Biochemist: How does a binder grip a surface crowded with charges that water already satisfies? Our site on the Pvc16 N-terminal domain-containing protein from Paenibacillaceae mixes many acidic residues with basic and hydrophobic ones.

Target: MADYSIVTDIGLSLVKVLREELVPELIAHADGVGLAHPGDKGDMNLSLYLYEIKENTDFRSSDLIDQGDKMRYPSIALDLSYLITAHSASDVLTRAIDEQRIMGKMMQVLHDHNILRGEDLVGSLAGTNGAYRIVKEEIPLETAISLFPNLPYKLSLSYKLGPVYLDSTRTKSVSRVRERHLKVEQS

Starting nanobody: QVQLVESGGGLVQAGGSLRLSCVVSGSAFSSYTLGWYRQAPGKQRELVAAIKRRGSTYYVDSVKGRFTISKDNAKKTVYLQMNSLKPEDTADYFCNLRDYLSRDFTVWGQGTQVTVSS

Structural biologist: It must repay the cost of displacing that water through polar pairing and close packing. All structures and binding changes here are computed, and none is confirmed by measurement. Numbering is sequential along each chain, with no antibody scheme.

Biochemist: In the first step, does R to K at position 103, in the binder's CDR3, make association less stable?

Structural biologist: No, predicted stability is about the same. R103 forms a salt bridge with the target's D31, while lysine finds no lasting partner, so that bridge seems to add little. The start remains the running best.

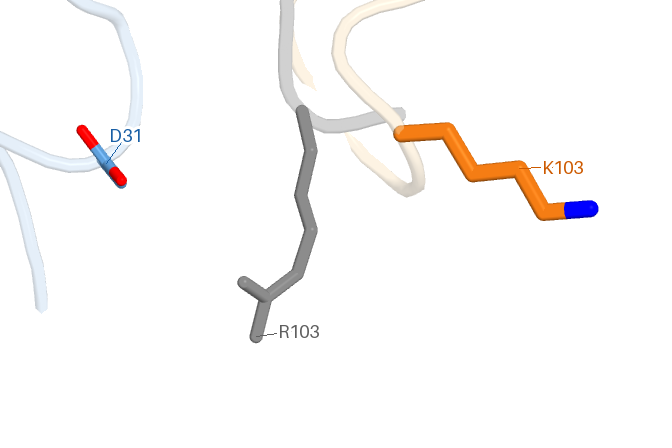
R to K at position 103 near the target's D31, with the old side chain gray, the new one orange and target residues blue. In every panel, a dashed line is a polar contact in that particular model; some don't hold up in repeat predictions, and the text doesn't count them.

Biochemist: Do K to I at position 52 and Y to K at position 58, both in CDR2, make the binder stickier?

Structural biologist: No, it is predicted to be far less sticky, and both are dropped. K52 hydrogen-bonds to the target's E20 and V23 backbone and pairs with E25, which Y58 lies against. Isoleucine cannot make those bonds, but the variant has no reliable placement, and either edit could be responsible.

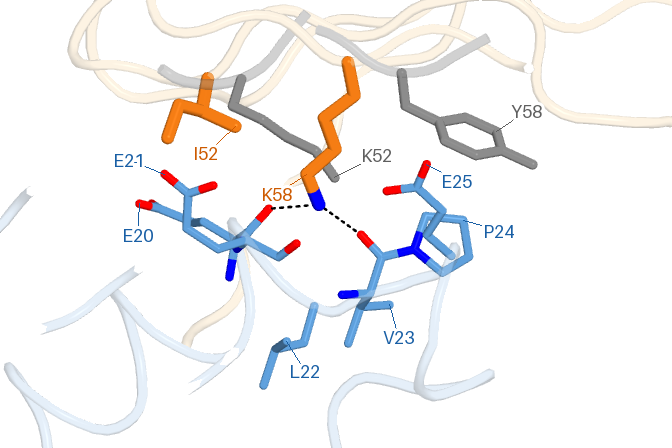
K to I at position 52 and Y to K at position 58, near target residues E20 to E25.

Biochemist: Would you expect R to H at position 54, with L to V at position 101, to destabilise the complex?

Structural biologist: Yes, the models destabilise it greatly, so neither stays. CDR2's R54 bonds to the target's H113, I115 backbone and D120, while CDR3's L101 touches V122. Shorter side chains may fall short, though no trustworthy arrangement emerges to show it.

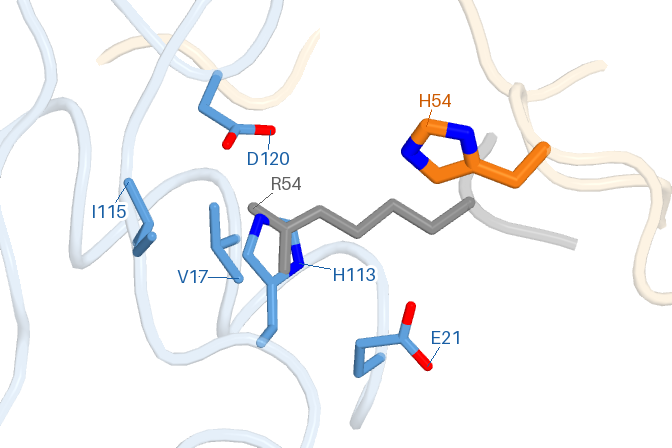
R to H at position 54, near the target's H113, I115 and D120.

Biochemist: Do A to N at position 50 and R to Y at position 53, in CDR2, make association less stable?

Structural biologist: No, computed stability barely moves, and the running best stands. N50 gains a hydrogen bond to the target's E25. Y53 trades arginine's salt bridges with E20 and D120 for broad packing and a hydrogen bond to D120, while the binder's K52 loses some contact. Gains and losses may cancel.

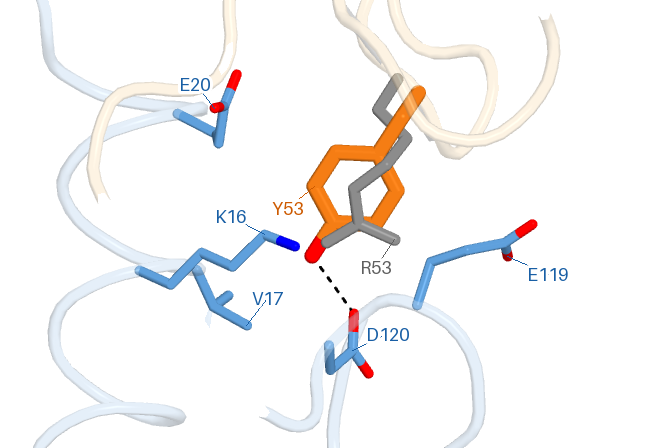
R to Y at position 53, near the target's K16, E20, E119 and D120.

Biochemist: Does L to Y at position 101 make the binder stickier?

Structural biologist: Yes, it is predicted to be stickier and becomes the running best. The ring keeps leucine's contact with the target's V122 and also reaches L12, probably covering more hydrophobic surface.

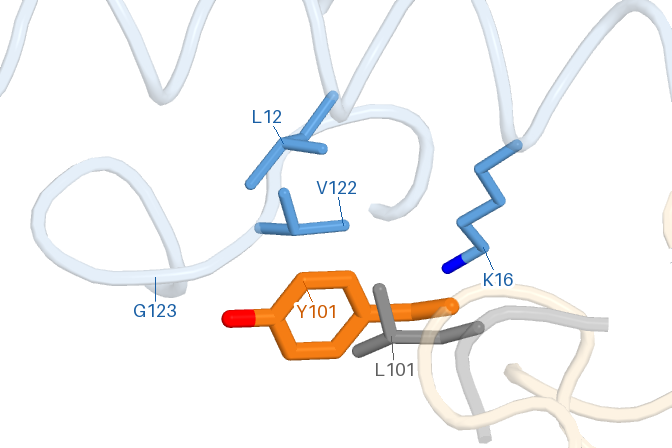
L to Y at position 101, near the target's L12 and V122.

Biochemist: Would L to Y at position 34, with R to L at position 103, destabilise the complex?

Structural biologist: No, it is predicted to be stabilised, and both carry forward. L103 gives up the salt bridge and nestles against the target's R19, A30 and D31, though the binder's K52 loses its bridge to E25. Position 34, in CDR1, stays clear of the target. The new packing may explain the gain, but this step cannot separate the edits.

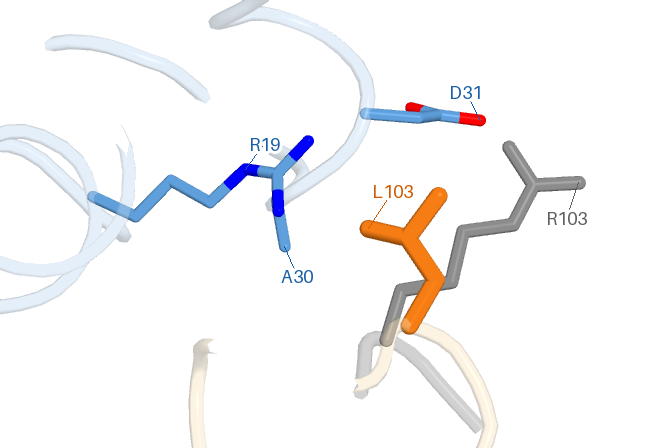
R to L at position 103, near the target's R19, A30 and D31.

Biochemist: Does Y to I at position 100, in CDR3, make association less stable?

Structural biologist: Yes, far less stable in the prediction, so it is rejected. Isoleucine still touches the target's R19, E20 and V23, but loses A30 and the hydrogen bond from its own backbone to R19. Branching close to the backbone may disturb the loop.

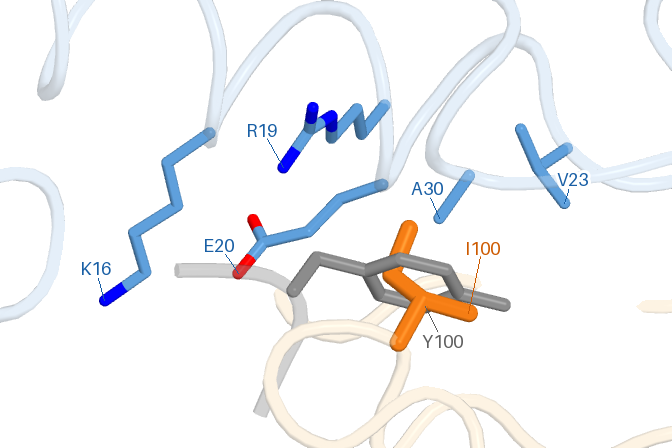
Y to I at position 100, near the target's R19, E20, V23 and A30.

Biochemist: Do R to M at position 98, Y to F at position 100 and Y to L at position 101 make it stickier?

Structural biologist: No, this CDR3 combination is modelled as far less sticky and is discarded. F100 keeps tyrosine's contacts and M98 reaches the target's P24, but L101 loses L12, and the binder's S30 and S56 lose hydrogen bonds. Undoing the earlier gain at 101 probably contributes, though the blame cannot be apportioned.

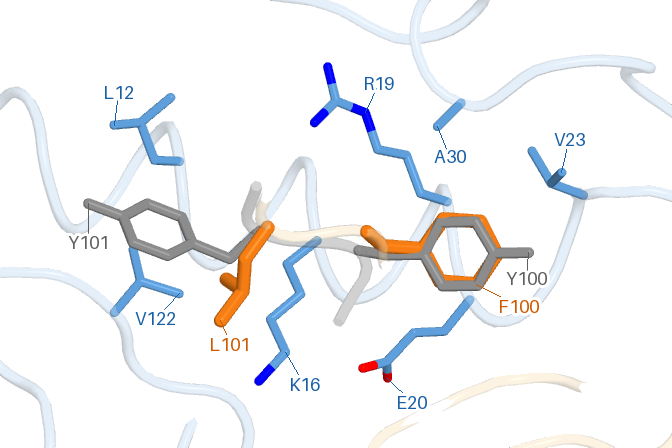
Y to F at position 100 and Y to L at position 101, near the target's L12, R19, V23 and V122.

Biochemist: Would S to R at position 56, Y to D at position 100 and Y to I at position 101 destabilise the complex?

Structural biologist: Yes, severely by prediction, and none is kept. CDR2's S56 normally hydrogen-bonds to the target's E21. Aspartate at 100 might be repelled by the target's E20, and 101 loses its ring, but without a dependable model of the complex these are guesses.

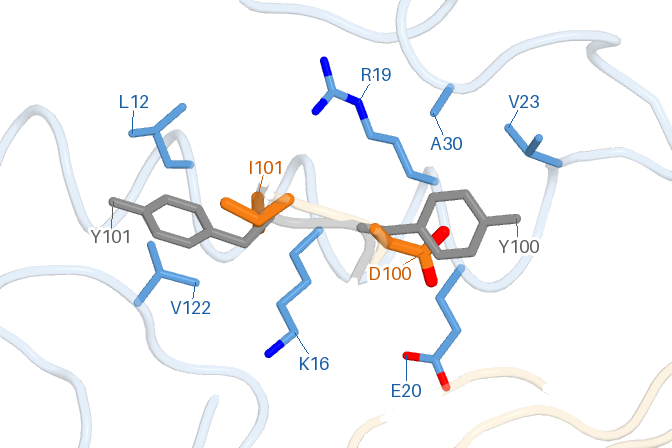
Y to D at position 100 and Y to I at position 101, near the target's L12, R19, E20 and V122.

Biochemist: Do S to K at position 30, R to Y at position 54 and S to R at position 56 make association less stable?

Structural biologist: Yes, computed stability falls, and the running best holds. K30, in CDR1, loses serine's hydrogen bond to the target's E119. Y54 gives up the salt bridge to D120 and the hydrogen bond to H113. R56 pairs with E21 and E25 but approaches the target's positive K105. Together, the costs seem to outweigh the new bridges.

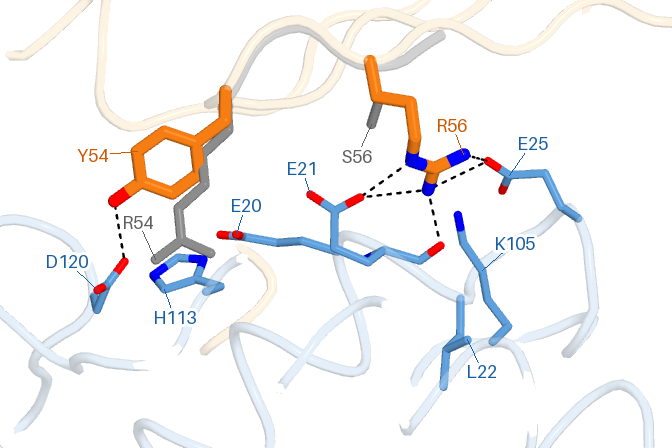
R to Y at position 54 and S to R at position 56, near the target's E21, E25, K105, H113 and D120.

Biochemist: Does Y to V at position 101 make the binder stickier?

Structural biologist: No, it is expected to be less sticky, so tyrosine stays. Valine keeps the target's K16 and V122 but, like leucine, misses L12, suggesting again that reach matters here.

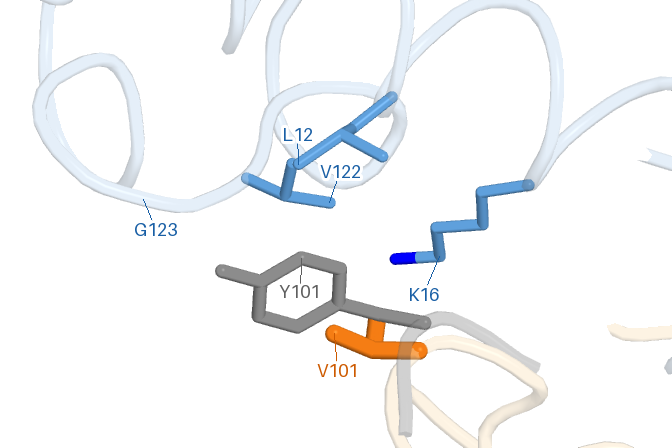
Y to V at position 101, near the target's L12, K16 and V122.

Biochemist: Would you expect Y to M at position 100 to destabilise the complex?

Structural biologist: No, predicted stability rises, making this the running best. Methionine loses the target's A30, as isoleucine did, but keeps the backbone hydrogen bond to R19 and packs against R19, E20 and V23. The binder's K52 also regains E25. A flexible, unbranched chain may fit without straining the loop.

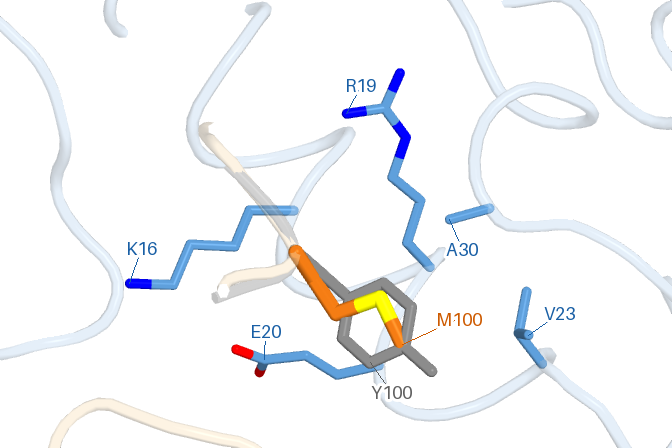
Y to M at position 100, near the target's R19, E20, V23 and A30.

Biochemist: Do A to S at position 28, S to L at position 31 and S to N at position 102 make association less stable?

Structural biologist: No, it is modelled as more stable, and all join the running best. CDR1's L31 rests against the target's E119, which serine by now only grazes. The binder's K52 trades its E25 bridge for packing on E20 and E21. S28 and N102 make no lasting contact but could shape their loops, so no single edit earns the credit.

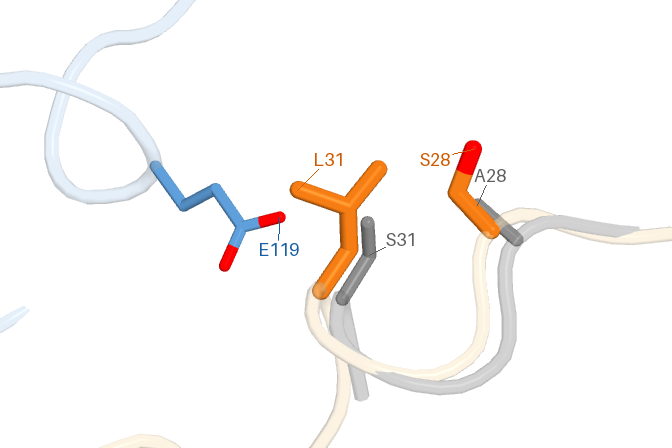
S to L at position 31 and A to S at position 28, with the target's E119.

Biochemist: Does R to S at position 53 make the binder stickier?

Structural biologist: No, less sticky by prediction, so arginine stays. Serine hydrogen-bonds to the target's E20 but loses the salt bridges and the packing across E20, E119 and D120. Since tyrosine was tolerated alongside N50, size may matter as well as charge.

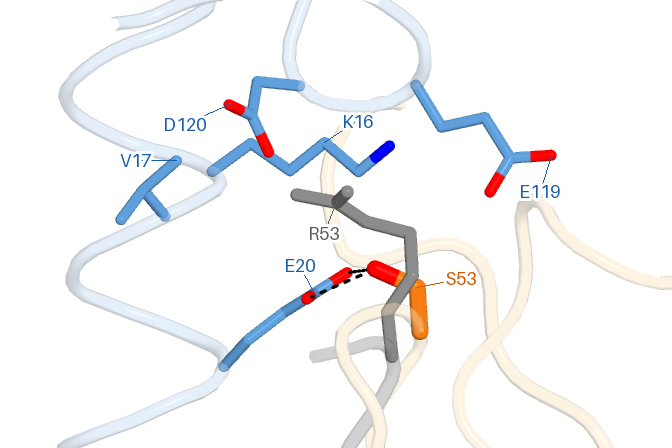
R to S at position 53, near the target's E20, E119 and D120.

Biochemist: Would S to R at position 30, with Y to F at position 58, destabilise the complex?

Structural biologist: No, predicted stability stays about the same, and neither is adopted. R30 replaces a hydrogen bond to the target's E119 with a salt bridge and packing. F58 lies against P24 and E25 just as tyrosine does, suggesting that the hydroxyl adds little.

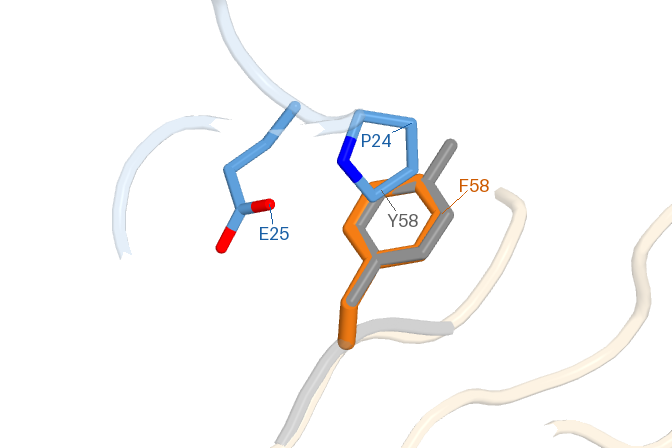
Y to F at position 58, near the target's P24 and E25.

Biochemist: Do R to G at position 53 and R to A at position 54 make association less stable?

Structural biologist: Yes, far less stable in the models, and both are rejected. The small residues merely brush the target's E20 and E21. Losing the arginines' network with E20, H113, I115 and D120 is the likely cause.

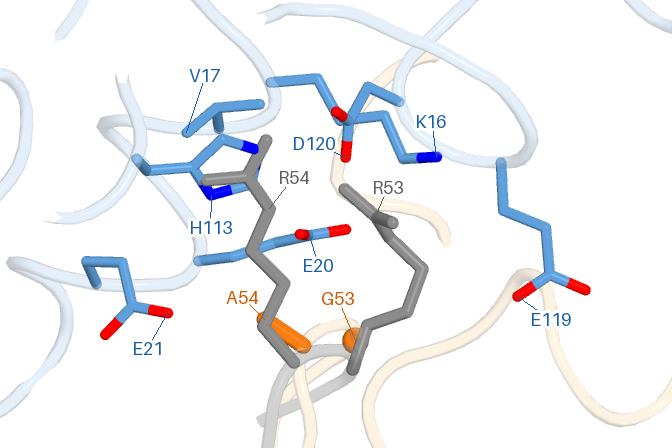
R to G at position 53 and R to A at position 54, near the target's E20, E21, H113 and D120.

Biochemist: Which design is best overall?

Structural biologist: The one carrying S28, L31, Y34, M100, Y101, N102 and L103. It is predicted to bind far better than the start, with a confidently modelled interface.

Final nanobody: QVQLVESGGGLVQAGGSLRLSCVVSGSSFSLYTYGWYRQAPGKQRELVAAIKRRGSTYYVDSVKGRFTISKDNAKKTVYLQMNSLKPEDTADYFCNLRDMYNLDFTVWGQGTQVTVSS

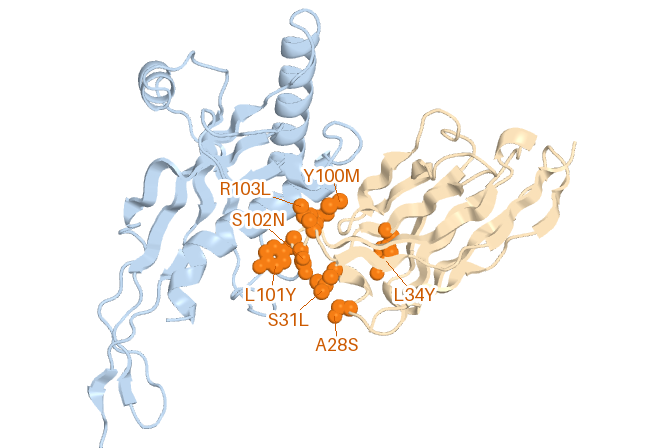
The final complex, with the target pale blue, the binder pale orange and side chains that differ from the start as orange spheres.

Biochemist: So what does this target want?

Structural biologist: The predictions favor long, basic side chains in CDR2: K52 against the target's E20 and V23 backbone, R53 across E20 and D120, and R54 reaching H113, I115 and D120. Support for K52 and R54 comes only from combined edits.

In CDR3 they favor packing: flexible methionine at 100 with its backbone bonded to the target's R19, tyrosine at 101 spanning L12 and V122, and probably leucine at 103. Around the edges, the binder's L31 against E119 and a ring at 58 against P24 and E25 appear to fit.

They disfavor shrinking the CDR2 arginines, isoleucine at 100 and smaller aliphatic residues at 101. Adding positive charge at 30 or 56 brings no predicted gain in the combinations tried, even on so acidic a site.